Side-chain replacements in a minibinder against an RNA phosphodiesterase

The target is RNA 2',3'-cyclic phosphodiesterase from Thermoprotei.

Target sequence: MQKIRCFVSIDIEDPALVSNIVNFQVELKKLGINMKLVERENLHITLKFLGEISPTLLKEVTKLLHIIKFQPFNVRIVGVGAFPNIGNARVVWLGVKEGANELTMLQSIIDNNLVKLGFKKEKEYTPHVTIARIKDWSRRGRLRNFLEERTNLEFGEMRVTNFRLKQSILTSRGPIYRTLIEVPAAM

Starting binder sequence: MEVLSPYEFNEILFKIRKELMKYAKKNGYSKEERRELSDEFGKVYNPAMDAYKDAYMKQHGIESIDEFYDIFENAAPVAQVKYFND

A model of the two together, with the target as the first chain:
């Protein structure tokens, strides 16, 4: 009986948006700081992390997710930040401007439904796209300067017409995300 | 004894950061002073995160740092965007 690591996400698939993000990742890598870039096929906005769950619980999650209704909406990916902060970055992420409220509302709906299955409710949610993990702490000033010059950079838009339940499968070359179900927006 | 979830760990730490930033803003800290305070928070956060990572990996039998970060990045709330987008 195998547990399955799952999360609910909006995948970043708009070609122009993906291209802009990848171009930024290339510039980020040029800083000469040891980092792991999120691969283009793995770019996403997480709505809810489920952890490792049984196949039985996965079936119940699937049933609840399929009944969720939401209207399609646009998101605009704007801004660059670092976690926990710019001077001590472990992660570089991109923000959401337009569509952030809609993402937050969708996350809340998912969260409230999944509480019925014993998942803990998240008190705060901030939509974002993780693009890099920083693995070298010794050159933080260079990264800081780079990011501070680009904090309001615009990456583009995408239309949200679905969300997905993803399985995370770790390989020697990093995670592979497999779509388990797709829940379309109502029309 | 259960190690906190990644969400719970970050919720605690970023609640502290949020209150520090609110206090600094109310007490007339300049933008530069607030950046310095955020940097000091980061200096505390990073050792705490390293200790959390080790404990989480031990409890869950995770040996790959990349596996931990895949879990953590999808499970944890992100830092406030306000610092860079205000």
């Amino acid at each position: 009986m195998q547990k399955i690591r799952c999360f609910v996400s909006i995948d970043i698939e708009d070609p122009a948006l993906v291209s802009n993000i990848v171009n930024f990742q290339v510039e980020l890598k040029k800083l000469g700081i040891n980092m792991k870039l999120v691969e283009r096929e793995n770019l996403h906005i997480t709505l809810k992390f489920l952890g490792e769950i049984s196949p039985t619980l996965l079936k119940e999650v699937t049933k609840l997710l399929h009944i969720i209704k939401f209207q399609p909406f646009n998101v605009r990916i704007v801004g660059v930040g670092a976690f926990p902060n710019i001077g001590n970055a472990r992660v570089v992420w991109l923000g959401v401007k337009e569509g952030a409220n809609e993402l937050t509302m969708l996350q809340s709906i998912i969260d409230n439904n999944l509480v019925k299955l014993g998942f803990k409710k998240e008190k705060e949610y901030t939509p974002h796209v993780t693009i890099a993990r920083i693995k070298d702490w010794s050159r933080r000033g260079r990264l800081r300067n780079f990011l501070e010059e680009r904090t309001n950079l615009e990456f583009g838009e995408m239309r949200v017409t679905n969300f997905r339940l993803k399985q995370s499968i770790l390989t020697s070359r990093g995670p592979i995300y497999r779509t388990l179900i797709e829940v379309p927006a109502a029309m | 004894m259960e190690v906190l979830s990644p969400y719970e760990f970050n919720e605690i730490l970023f609640k502290i950061r949020k209150e520090l930033m609110k206090y600094a803003k109310k007490n007339g800290y300049s933008k530069e002073e607030r950046r310095e305070l955020s940097d000091e928070f980061g200096k505390v956060y990073n050792p705490a995160m390293d200790a959390y990572k080790d404990a989480y990996m031990k409890q869950h039998g995770i040996e790959s740092i990349d596996e931990f970060y895949d879990i953590f990045e999808n499970a944890a709330p992100v830092a406030q965007v306000k610092y860079f987008n205000d």

All structures and effects described here come from computation, not from experiment.

As for the first variant, E11→G/K43→A, the binder is predicted to end up binding about as well as before. E11 in helix 1 only grazes the target's K123, and glycine makes no steady contact. In helix 2, lysine and alanine at position 43 both just brush the target's N88. Neither original side chain seems to contribute much here, and the starting sequence remains the working design.

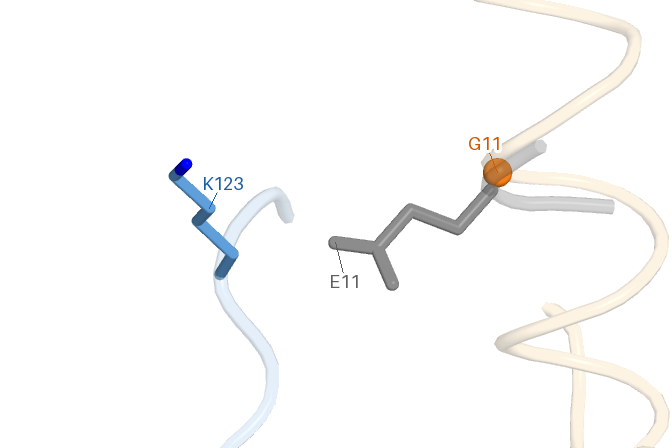
E11→G beside the target's K123, with the old side chain in gray, the new one in orange and target residues in blue. Here and below, any dashes link polar atoms that lie close in one sampled model; the text goes by what most predictions agree on, which may be fewer bonds.

For A75→S, in helix 3, predicted binding to the target is steady. Serine rests against the target's F49 just as alanine does, so the added hydroxyl apparently offers nothing useful. A few contacts elsewhere drop out without a clear cost, and the replacement is not kept.

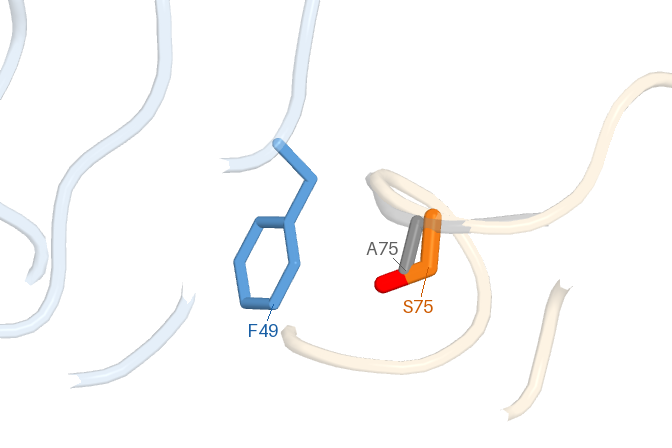
A75→S with the target's F49.

Basically, E67→D pushes predicted binding downward. The helix 3 glutamate packs against the target's R5 and L170 and forms a salt bridge with R5. Aspartate keeps the bridge and the L170 contact and avoids the target's like-charged E52, but it no longer packs on R5. The shorter reach may be the cost, and E67 stays.

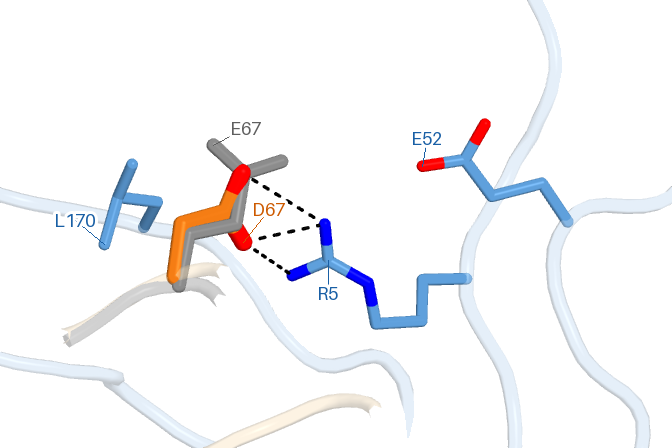
E67→D with the target's R5, E52 and L170.

The M49→Q variant is expected to leave the binder better able to bind the target. Methionine in helix 2 simply lies against the target's R90, whereas glutamine both packs on it and hydrogen-bonds to it. An amide oxygen is a natural partner for arginine, which probably explains the gain. The binder's N46 also picks up packing on the target's P84, although its Y69 and F72 lose contacts. Q49 goes into the working design.

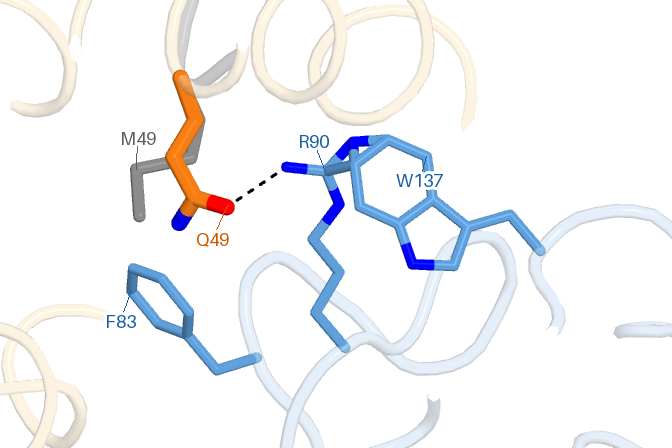
M49→Q with the target's F83, R90 and W137.

Our calculations indicate that K43→Y strongly disfavors complex formation. The lysine hardly reaches the target's N88, yet with tyrosine there is no reliable bound arrangement. Since alanine was tolerated at this helix 2 position, the bulky ring may be the trouble, though the contacts don't establish that. K43 is retained.

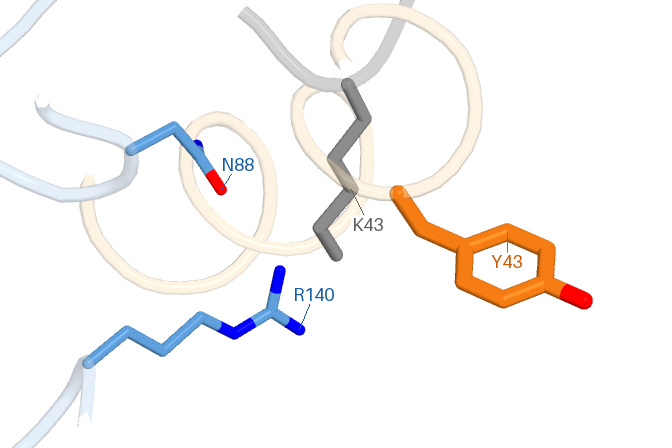
K43→Y with the target's N88 and R140.

If Y45→F is tested, it should come out far behind the working design. This helix 2 tyrosine packs against the target's F83 and P84, and phenylalanine gives no dependable model of the complex. Only a hydroxyl is removed, and it has no hydrogen bond to the target, so the contacts leave the size of the loss unexplained. Y45 stays.

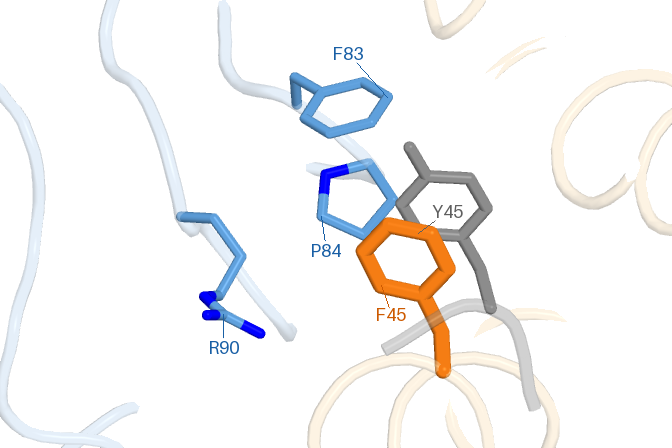
Y45→F with the target's F83, P84 and R90.

With S38→Q/Y45→L, both in helix 2, the binder is predicted to end up binding much worse. S38, at the fringe of the target's N85, becomes longer, while position 45 loses the ring that sits on the target's F83 and P84. No convincing complex emerges. The tyrosine is the natural suspect after the phenylalanine result, but glutamine could contribute too, and both are dropped.

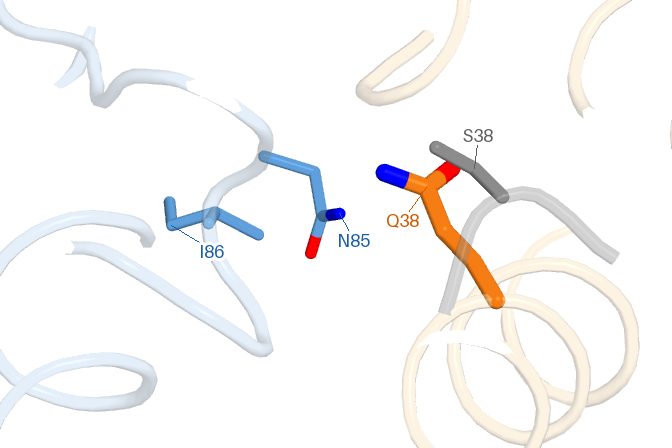
S38→Q with the target's N85 and I86.

For A75→P/P77→M, both in helix 3, predicted binding is higher. The binder shifts on the target, and position 75 leaves the target's F49 to sit lightly by E122. The old P77 scarcely meets the target's E124, but methionine packs against its W93, T126 and H128, a partly aromatic surface that plausibly suits a long, flexible, nonpolar side chain.

In the new arrangement, the binder's Y7 hydrogen-bonds to the target's E122 and the binder's D70 pairs with the target's R5, while the binder's E8 and K18 lose their salt bridges. Moving a proline may reshape helix 3, so the credit belongs to the pair. Both replacements join the working design.

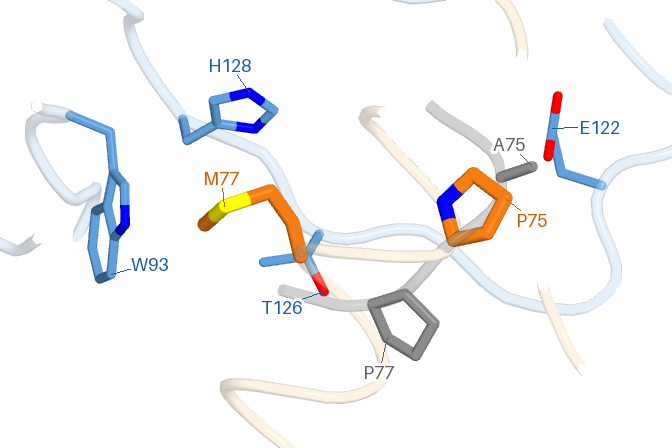
P77→M/A75→P with the target's W93, E122, T126 and H128, the old binder laid onto the new pose.

Basically, F41→M sends predicted binding sharply downward. F41 in helix 2 has only a glancing contact with the target's N85, but methionine leaves the binder without a well-defined placement. The ring might support the binder's own fold, as its target contact hardly accounts for the loss. F41 stays.

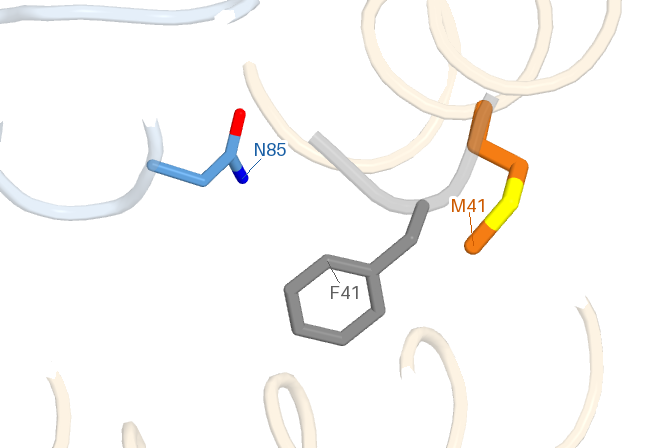
F41→M with the target's N85.

The N46→L/F84→L variant is thought to leave the binder less able to bind the target. N46 in helix 2 hydrogen-bonds to the target's R90 and to the backbone of its N88. Leucine keeps the packing on the target's P84 and R90 but loses those bonds. In the binder's terminal loop, F84 packs on the target's N85, whereas leucine merely skims P84. Either loss could matter, and neither replacement is kept.

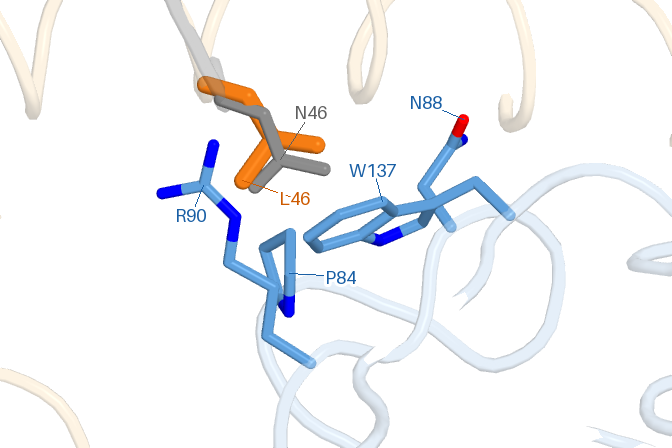
N46→L with the target's P84, N88, R90 and W137.

Our calculations indicate that Y45→H/D70→E disfavors complex formation. Histidine still packs on the target's P84 but loses F83. In helix 3, glutamate keeps D70's packing on the target's F49 and loses the salt bridge to R5, which suggests that length matters as well as charge. The binder's Q49 also loses its hydrogen bond to the target's R90. The effects can't be separated, and the working design is unchanged.

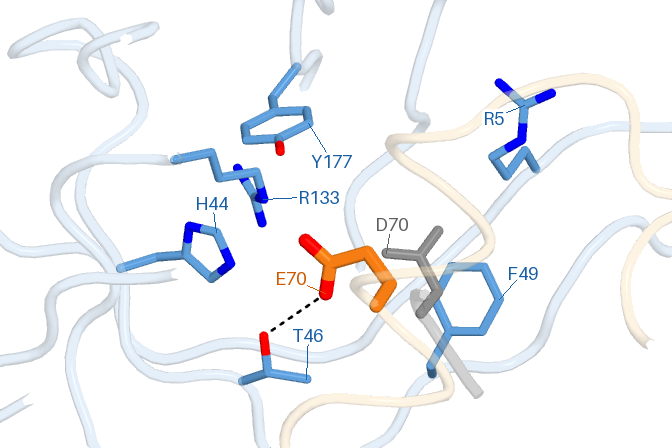
D70→E with the target's R5, H44, T46, F49, R133 and Y177.

If R35→K/M77→F is tested, it should fall well behind the working design. R35 in helix 2 forms a salt bridge with the target's E148 while lying near the like-charged R144, and lysine preserves that positive charge. Phenylalanine puts a rigid ring where methionine fits against the target's W93, T126 and H128. That looks like the more disruptive change, but with no trustworthy complex it is only an inference. Both are discarded.

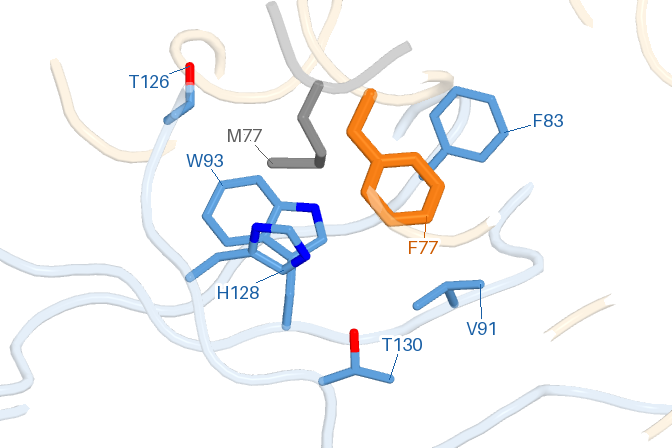
M77→F with the target's F83, V91, W93, T126, H128 and T130.

As for P75→S, the binder ends up binding far worse in the prediction. Proline only brushes the target's E122, and serine has no stable contact. The binder's Y7 also loses its packing on the target's E122 and its hydrogen bond to the backbone of K123. Serine was harmless in the original arrangement, so the shifted one probably depends on the backbone shape that proline imposes. P75 stays.

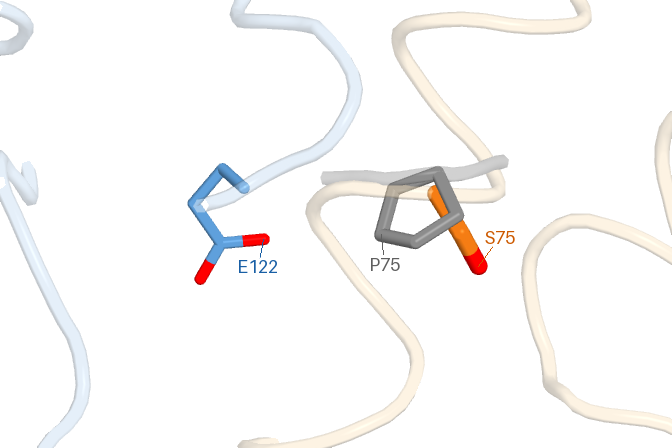
P75→S with the target's E122.

For E73→G/V78→Y, both in helix 3, computed binding is much lower. E73 packs on the target's H128, hydrogen-bonds to T130 and forms a salt bridge with R133, none of which a glycine can reproduce. V78 fits against the target's E124 and Y125, where tyrosine may be too large. The complex is no longer placed with confidence, either change could be responsible, and neither is kept.

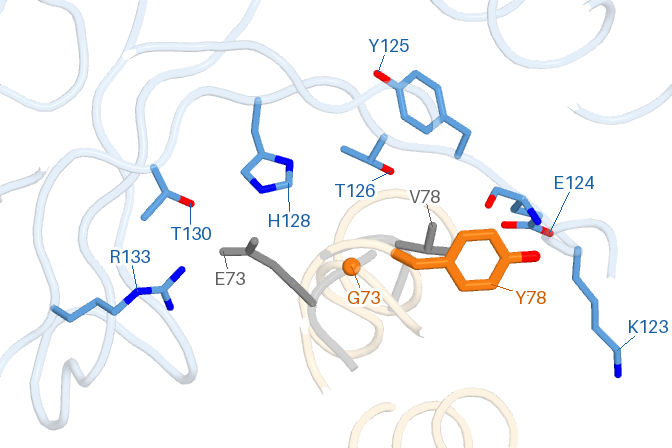
V78→Y/E73→G with the target's K123, E124, Y125, T126, H128, T130 and R133, the variant laid onto the earlier design's pose.

Basically, Y45→I/N46→D drives predicted binding steeply downward. Isoleucine loses the tyrosine's hold on the target's F83 and P84. Aspartate gains salt bridges to the target's R90 and R140, but gives up asparagine's packing and its hydrogen bond to the N88 backbone, for which it has no side-chain donor. The new charge pairs evidently don't make up for the combined losses, so Y45 and N46 remain.

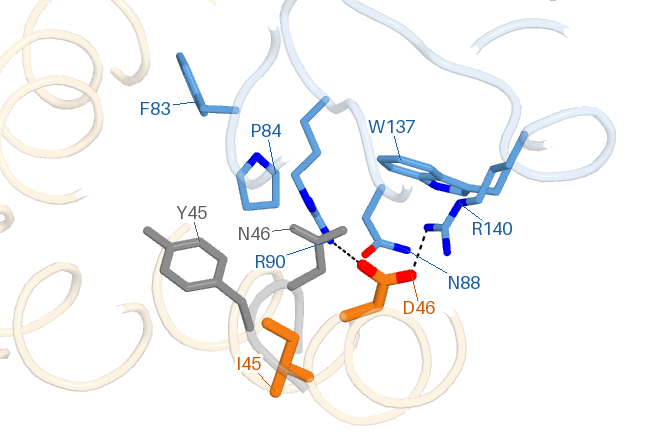
N46→D/Y45→I with the target's F83, P84, N88, R90, W137 and R140.

The N74→D variant is expected to leave the binder far less able to bind the target. This helix 3 asparagine hydrogen-bonds to the target's E122 and to the backbone of E124 and T126, and it packs on Y125. Aspartate has almost the same shape but yields no credible complex. It likely fails because it replaces a hydrogen-bond donor with a negative charge beside the target's glutamates. N74 stays.

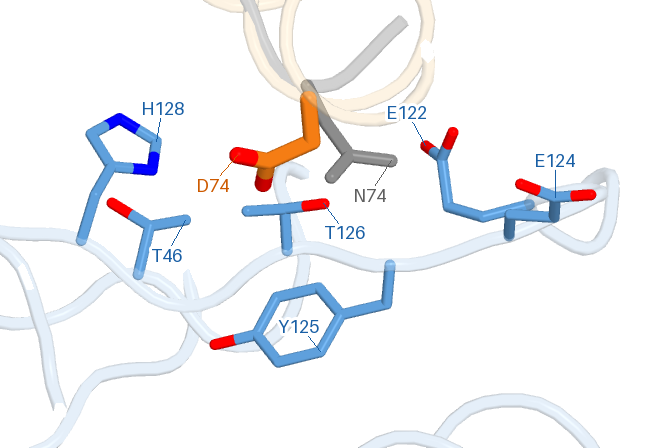
N74→D with the target's T46, E122, E124, Y125, T126 and H128, the variant laid onto the earlier design's pose.

Our calculations indicate that R35→Y/D39→N, both in helix 2, favors complex formation. Tyrosine gives up the salt bridge to the target's E148, but it packs against R144 where arginine brought a like charge. Asparagine keeps the backbone hydrogen bond to the target's N88 and trades D39's salt bridge with R144 for a hydrogen bond to N85. The binder's E32 takes over as the charge partner of R144. Relieved repulsion and new packing plausibly help, though neither replacement is isolated. Both enter the working design.

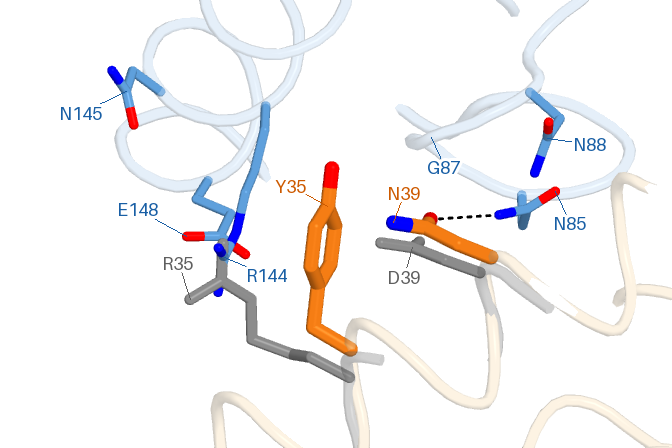
D39→N/R35→Y with the target's N85, G87, N88, R144, N145 and E148.

If M77→F/F84→Y is tested, it should land far behind the working design. The methionine against the target's W93, T126 and H128 again becomes a ring, and the loop phenylalanine on the target's N85 gains a hydroxyl. No reliable bound arrangement results. Both variants containing F77 fare badly, which points to a poor fit there, although it never appears alone. Neither replacement is kept.

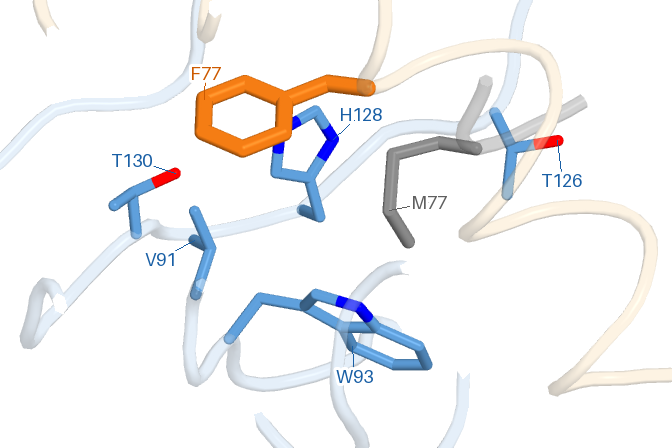
M77→F with the target's V91, W93, T126, H128 and T130.

The best design overall carries R35→Y/D39→N/M49→Q/A75→P/P77→M. It is predicted to bind far better than the starting binder, and its interface is modelled with confidence.

Final binder sequence: MEVLSPYEFNEILFKIRKELMKYAKKNGYSKEERYELSNEFGKVYNPAQDAYKDAYMKQHGIESIDEFYDIFENPAMVAQVKYFND

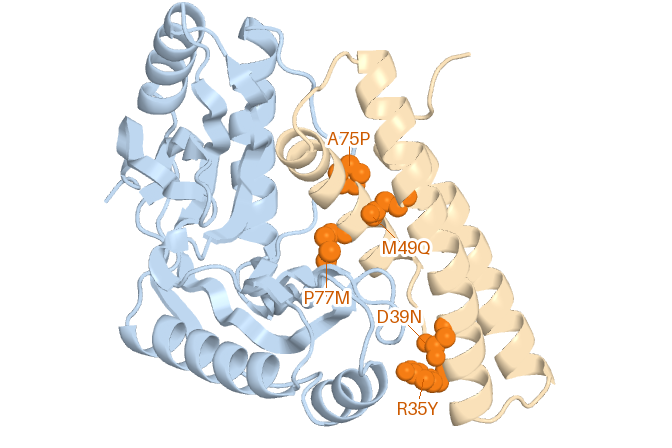
The whole final complex, with the target in pale blue, the binder in pale orange and side chains that differ from the start as orange spheres.

Along helix 2, the predictions favor a tyrosine at binder position 45 against the target's F83 and P84, and every variant that replaces it does worse. They favor neutral amides at 39, 46 and 49 for hydrogen bonding to the target's N85, N88 and R90. The target's R144 appears best served by the binder's Y35 for packing and E32 for charge.

Along helix 3, they favor proline at 75 together with a flexible methionine at 77 against the target's W93, T126 and H128. Position 74 needs asparagine's donor for the target's E122 and nearby backbone, the same stretch that the binder's Y7 holds from helix 1. The binder's D70 and E73 supply acids for the target's R5 and R133, and the compact V78 sits against its E124 and Y125.

The predictions argue against large rings at binder positions 43 and 77, a negative charge at 74, and changing the length of the acids at 67 and 70, though the evidence at 70 and 77 comes from paired replacements. They also favor leaving F41 and P75 alone, since residues with very little target contact may still hold the binder in the shape this interface needs.